# Mutating a minibinder against pseudoazurin

The target is pseudoazurin from Pseudomonadota: MRHTIMRHALSASLFLASLVAAGAASPANAATVDVRMLSHTKEGGRGFDPAVVHIHSGDTVHFIAADPGHNVQSIPGMIPEGAQGFSGRIGHDLNVTFTKPGLYGYKCLPHYFLGMVGLVEVDNADNEAKLKAVSQPGAAKARFAKLFDDVDHH

The starting minibinder is: MFFFFFKFFFFFSGFNFKEVKKEVEKALKEAKKILKEIEKLGGVLPSDIEVVSFLQEYKKNIKTKEQAEDVFRMVQIVIEYLQLRLEDVKEEQ

Modelled complex:
Amino acid sequence: MRHTIMRHALSASLFLASLVAAGAASPANAATVDVRMLSHTKEGGRGFDPAVVHIHSGDTVHFIAADPGHNVQSIPGMIPEGAQGFSGRIGHDLNVTFTKPGLYGYKCLPHYFLGMVGLVEVDNADNEAKLKAVSQPGAAKARFAKLFDDVDHH
Amino acid sequence: MFFFFFKFFFFFSGFNFKEVKKEVEKALKEAKKILKEIEKLGGVLPSDIEVVSFLQEYKKNIKTKEQAEDVFRMVQIVIEYLQLRLEDVKEEQ
């Protein structure tokens, strides 16, 4: 009887330790962060304000159609592997809840080549090099280079 | 996998400047066709017109093969945008 009880207790302890570690990674209260879609930013031209946000897993970004003629959508190859992409309609708000940690690159589709792009960093990202490797149209290339510098200095 | 990579990576390989510009014009004609379909359904937004008009003017500044290739990519982005817009307008009917 003593040997059987000790075996079950050891197995239960290992399982509980695993659950506690996993539970400690989750935030207690999810937050919502606003990002505005604007025709004129302080930096000039069409943009997301702020263009870079850092959030935690389970947080939501509220993309606000503050000015007409814009949307938000994830850029293929610029999200964490296995993460779900997102796409909003022109002139509509979009709420996106982020669960997978990593860096997410996104665009306003009609203004992509004009540099209307942004980044969401969820917890600690390890995929920045993959995002940097994606070929960018027009002015988006220089804009993303600037945004990656902002991520690196945060 | 070789044919897939060759098709996308070397699409303009072997094309001269005039040939790439011809592809730009063909792609822009496709974009305008989709815009007219949206207009026919009564769903045109200012941004639909803006992006087509911008590329119509911008293509006049193409002076090199590389610039033509970049403009072609921009026109493909506008086609993608207008295709999504057309689907939205059809769903609203």

All structures and binding changes described here are computational predictions, not experimental observations.

## Round 1: S47A

Is S47A a predicted upgrade over the starting design for binding?

No, it's a sideways move, and the starting sequence remains the working design. In the binder's third helix, serine and alanine both rest against target G69, which suggests that the serine hydroxyl contributes little.

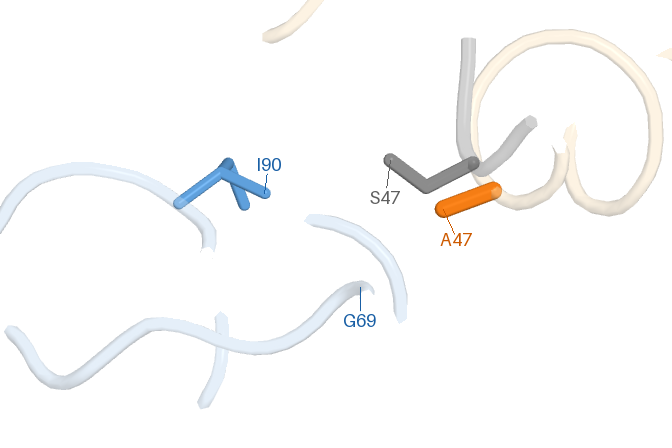
S47A near target G69 and I90, with the old side chain in gray, the new one in orange and target residues in blue. Each close-up shows one of several predicted models, with close polar atoms joined by dashes; the text follows the consensus of the predictions, so the two can differ.

## Round 2: Y81N

How would you characterise the predicted effect of Y81N?

Impaired binding, so tyrosine stays. From the binder's fourth helix, Y81 lies against target loop residues I90, L109 and P110. With asparagine, the binder cannot be placed reliably. A short polar side chain probably cannot cover this nonpolar patch as an aromatic ring does.

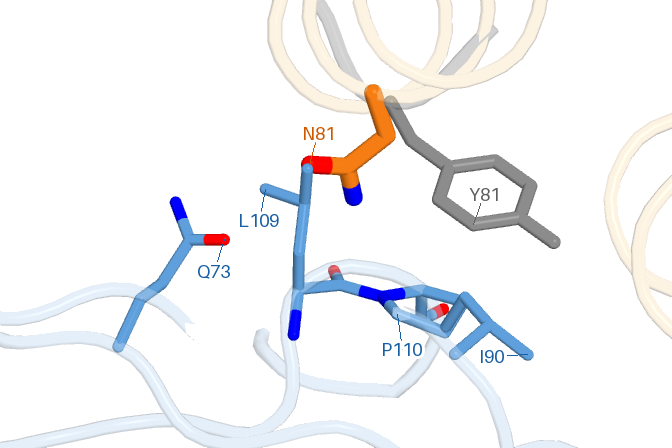
Y81N, overlaid on the earlier pose, with target Q73, I90, L109 and P110.

## Round 3: L84M

What's the predicted binding outcome of L84M?

A large improvement, and M84 enters the working design. Leucine at this fourth-helix position only grazes target L109, whereas methionine settles against it. The longer, more flexible side chain likely closes a gap while keeping the contact hydrophobic. Elsewhere, binder Y58 gains a contact with target F113.

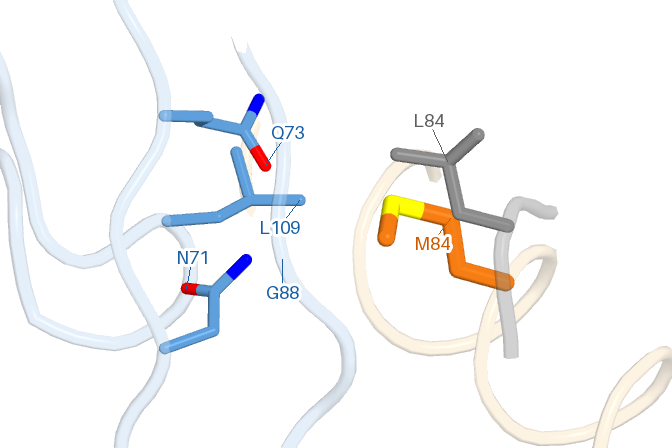
L84M with target N71, Q73, G88 and L109.

## Round 4: F54I, R73W and M74Q

Is any binding penalty predicted from F54I, R73W and M74Q together?

None; it's a bonus, and all three are carried forward. In the third helix, I54 keeps phenylalanine's contacts with target F113 and L114 but no longer reaches R46. In the fourth, R73 hydrogen-bonds to target S135 and touches P137; tryptophan trades those bonds for a broad surface along S135, Q136 and P137. Q74 meets target F113, as methionine does.

Binder V51 also gains contact with F113, and binder D70 forms a hydrogen bond to the backbone of target G138. A closer overall fit is plausible, but this round cannot apportion the credit.

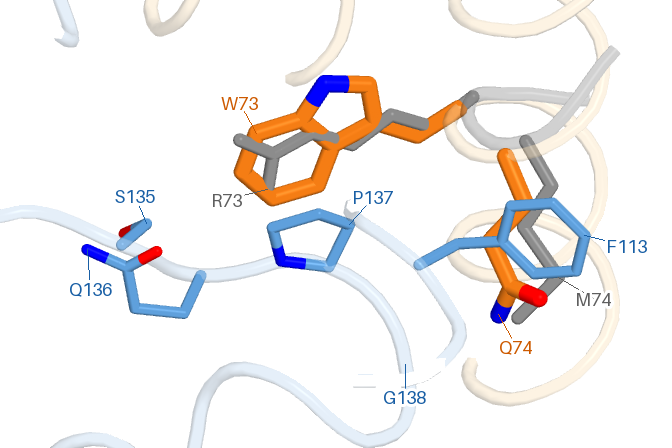
R73W and M74Q with target F113, S135, Q136, P137 and G138.

## Round 5: I54F

Is I54F a predicted upgrade over the working design?

No, it's a steep downgrade, and isoleucine stays. Both side chains touch target F113 and L114, so the local contacts don't explain the drop. A distant salt bridge between binder E91 and target R89 disappears, perhaps because the bulkier ring changes how the binder sits. This reversal shows that isoleucine is favored alongside W73 and Q74.

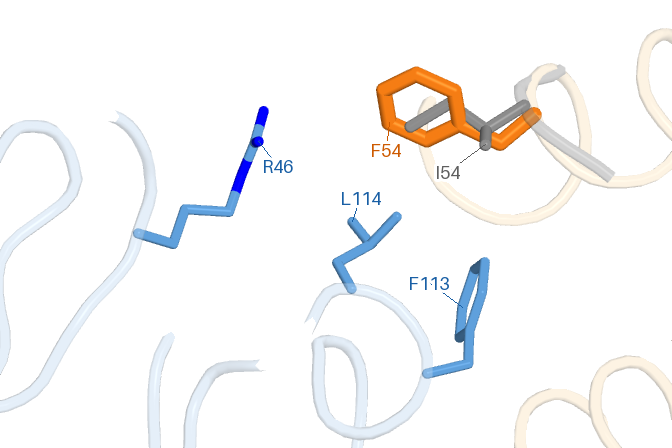
I54F with target R46, F113 and L114.

## Round 6: F15M

How does modelled binding respond to F15M?

It is essentially unchanged, and the mutation is not kept. Neither residue at this binder loop position makes lasting contact with the target. Binder M1 picks up a backbone-to-backbone hydrogen bond with target P76, without evident benefit.

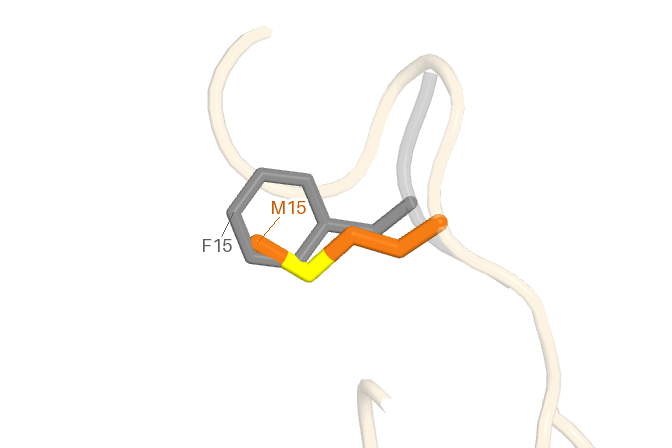
F15M, with no target residue close enough to draw.

## Round 7: V51F

What's the expected binding outcome of V51F?

A large reduction, so valine remains. From the third helix, V51 nestles against target P110 and F113. The phenylalanine variant yields no dependable model of the complex. Both residues are hydrophobic, so the likely problem is a ring too large for the space.

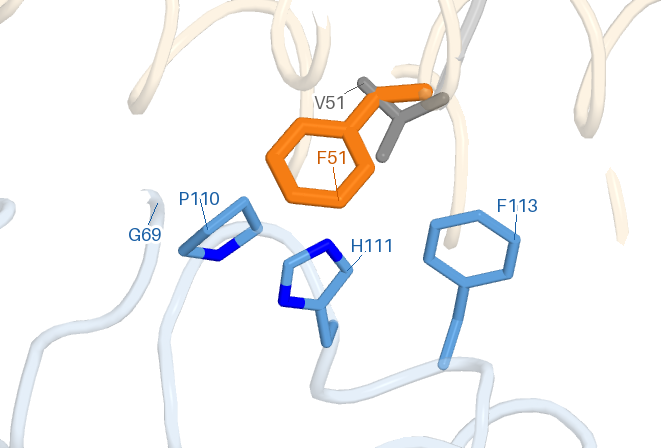
V51F, overlaid on the earlier pose, with target G69, P110, H111 and F113.

## Round 8: L45V, E50W and L55I

Is any binding penalty predicted from L45V, E50W and L55I together?

Yes, a heavy one, and none is kept. Binder loop residue L45 only brushes target I90, and valine loses even that. In the third helix, E50 forms a salt bridge with target R46 and a hydrogen bond with H111; tryptophan gives up both and lies against F113 and L114. Nearby, L55 touches target F113, while isoleucine has no stable contact.

The binder shifts. Its I49, I77 and E80 gain contacts with target P110, F113 and Q73 respectively, but its V51 leaves P110 and F113, and its I54 leaves L114. Losing the glutamate's polar anchoring may matter, though no mutation can be singled out.

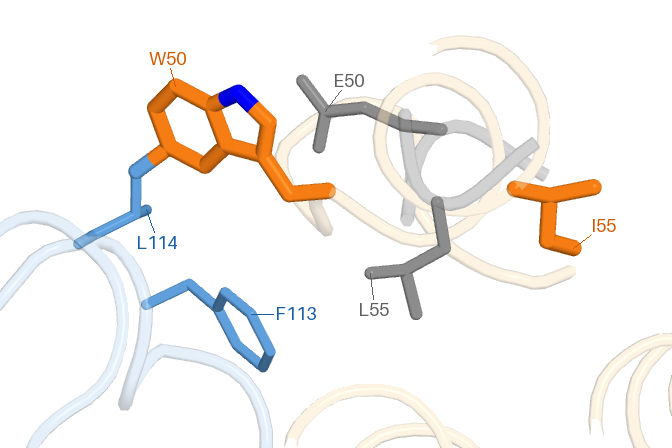
E50W and L55I with target F113 and L114, the old binder overlaid on the new pose.

## Round 9: S47T

Is S47T a predicted upgrade over the working design?

Yes, it's an upgrade, and T47 is carried forward. By now, binder S47 only skims target G69 and H111, while threonine rests against P110. Its extra methyl group probably supplies a nonpolar contact with the proline ring that serine, and alanine earlier, do not reach.

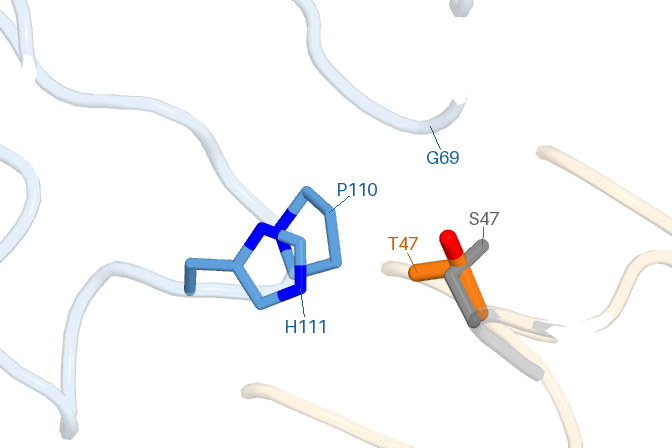
S47T with target G69, P110 and H111.

## Round 10: Y81K

How would you characterise the predicted effect of Y81K?

Severely impaired binding, so tyrosine stays again. Binder Y81 covers target I90, L109 and P110, and with lysine no trustworthy arrangement emerges. Lysine is longer than asparagine, but it also lacks a flat ring and would bring a charge to a nonpolar patch.

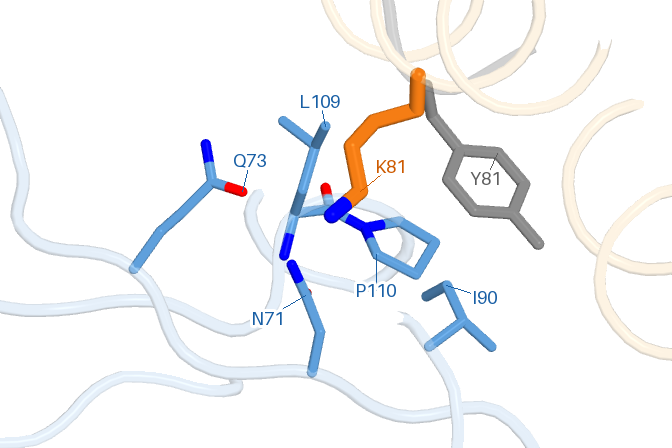
Y81K, overlaid on the earlier pose, with target N71, Q73, I90, L109 and P110.

## Round 11: M1L, T47G and E80A

What's the predicted binding outcome of M1L, T47G and E80A together?

A large reduction, and all three are dropped. In the working design, M1 at the binder's N-terminus touches target G77, T47 touches P110, and E80 in the fourth helix touches L109. The variant's placement is too uncertain to read new contacts. Glycine and alanine remove contact surface, and glycine can loosen a helix, but the individual effects are unknown.

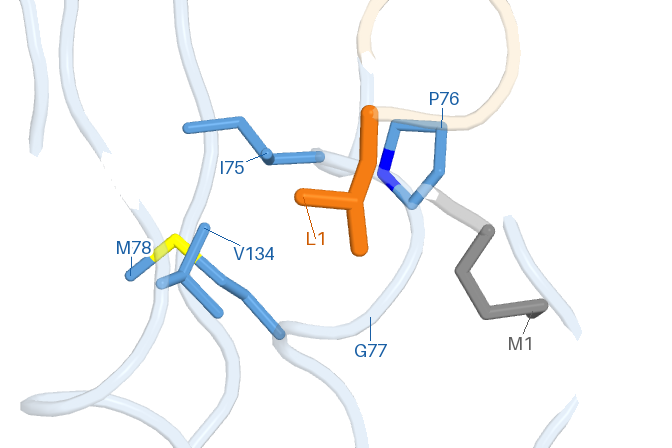
M1L, overlaid on the earlier pose, with target I75, P76, G77, M78 and V134.

## Round 12: R85M

Is any binding penalty expected from R85M?

Yes, a large one, so arginine remains. R85, in the binder's fourth helix, makes only marginal contact with target I90, yet the methionine variant cannot be positioned with confidence. So slight a contact does not explain the loss.

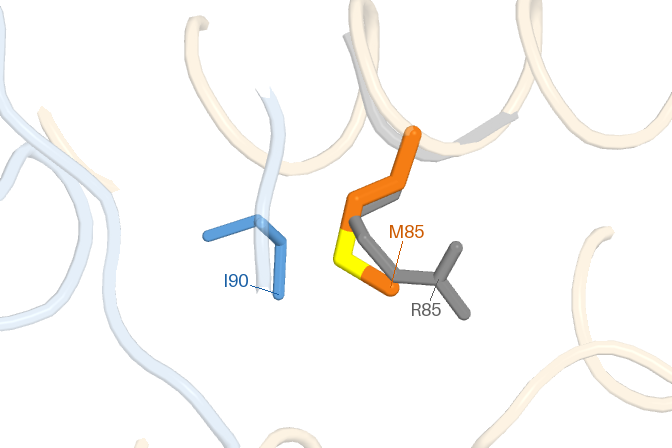
R85M, overlaid on the earlier pose, with target I90.

## Round 13: V51S

Is V51S a predicted upgrade over the working design?

No, it's a major downgrade, and valine stays. Serine holds neither of valine's contacts with target P110 and F113, and the binder moves. Its T47 loses P110, its E50 loses the hydrogen bond to H111, and its I54 loses F113. New interactions of binder D70 with target F113 and binder E80 with target Q73 do not compensate. Taken with V51F, this suggests that the site needs a side chain both compact and nonpolar.

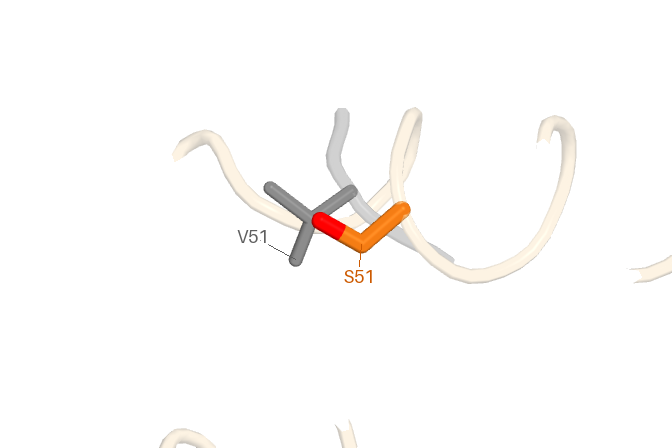
V51S, with the old binder overlaid on the new pose and no target residue close enough to draw.

## Round 14: F2M, I77D and Y81Q

How does modelled binding respond to F2M, I77D and Y81Q together?

It is severely impaired, and the working design stands. Binder loop residue F2 has no persistent target contact, but in the fourth helix I77 meets target Y112 and P137, and Y81 meets I90, L109 and P110. The variant has no reliable bound position. Putting charged and polar groups on these largely nonpolar surfaces is a likely cause, consistent with the other Y81 replacements, though the effects cannot be separated.

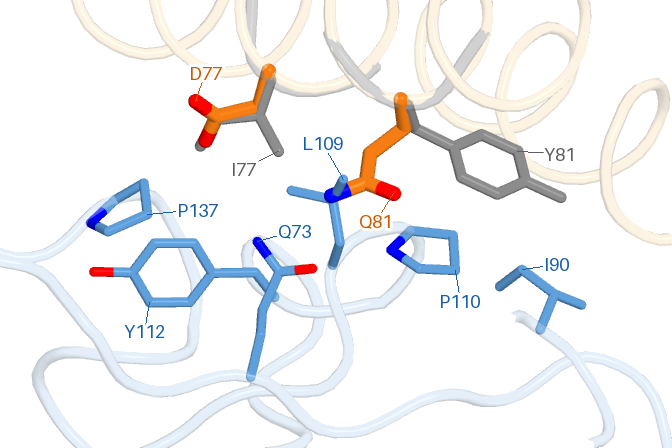
Y81Q and I77D, overlaid on the earlier pose, with target Q73, I90, L109, P110, Y112 and P137.

## Round 15: F2K

What's the predicted binding outcome of F2K?

No meaningful shift, and the mutation is not kept. Neither phenylalanine nor lysine steadily engages the target from this binder loop, which probably explains why such different chemistry is tolerated.

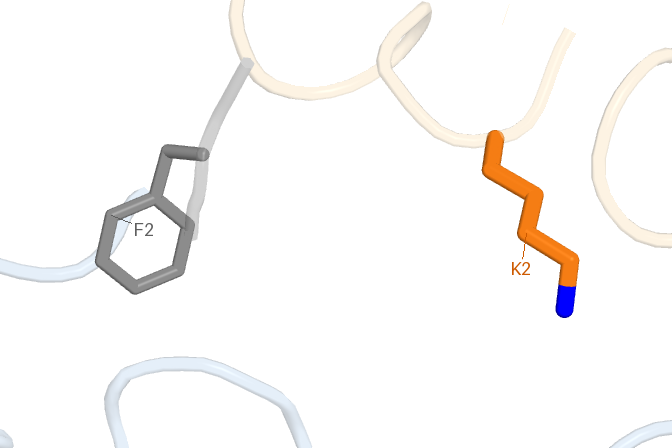
F2K, with the old binder overlaid on the new pose and no target residue close enough to draw.

## The final design

Which design comes out best?

The one from round 9, carrying S47T, F54I, R73W, M74Q and L84M. It is predicted to bind far better than the starting design, and its interface is modelled with confidence.

Its sequence is: MFFFFFKFFFFFSGFNFKEVKKEVEKALKEAKKILKEIEKLGGVLPTDIEVVSILQEYKKNIKTKEQAEDVFWQVQIVIEYLQMRLEDVKEEQ

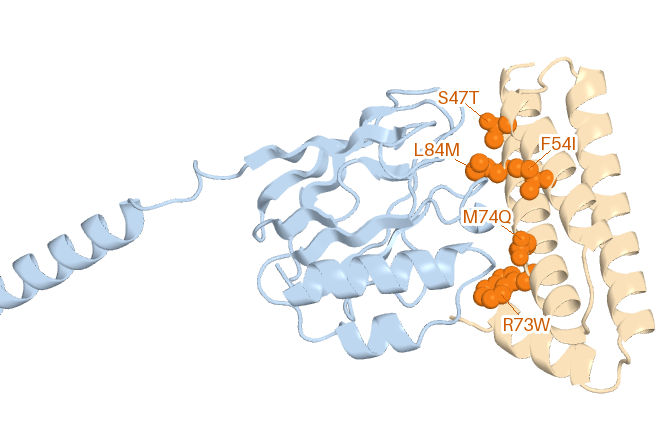
The final complex, with the target in pale blue, the binder in pale orange and the side chains that differ from the start as orange spheres.

## What does this target want from a binder?

The predictions favor closely fitted, mostly nonpolar side chains on the binder's third and fourth helices. Target F113, on a helix, is surrounded by binder V51, I54, L55, Y58, Q74 and V78. Size matters here: valine is favored at 51 and isoleucine at 54, each over phenylalanine.

Along the target loops bearing I90, L109 and P110, the predictions favor tyrosine's ring at binder position 81, methionine's reach at 84 and threonine's small branch at 47. Binder I77 and W73 extend the interface around target P137, although neither is tested alone.

Polar contacts complete the modelled interface. Binder E50 pairs with target R46 and H111, binder D70 with the backbone of target G138, and binder D88 and E91 with target R89. Their separate contributions are unknown.

The predictions argue against bulky or small polar residues at binder position 51, polar or charged replacements for Y81, and methionine in place of R85, despite that arginine's slight contact. The substitutions tried alone at binder loop positions 2 and 15 make little predicted difference.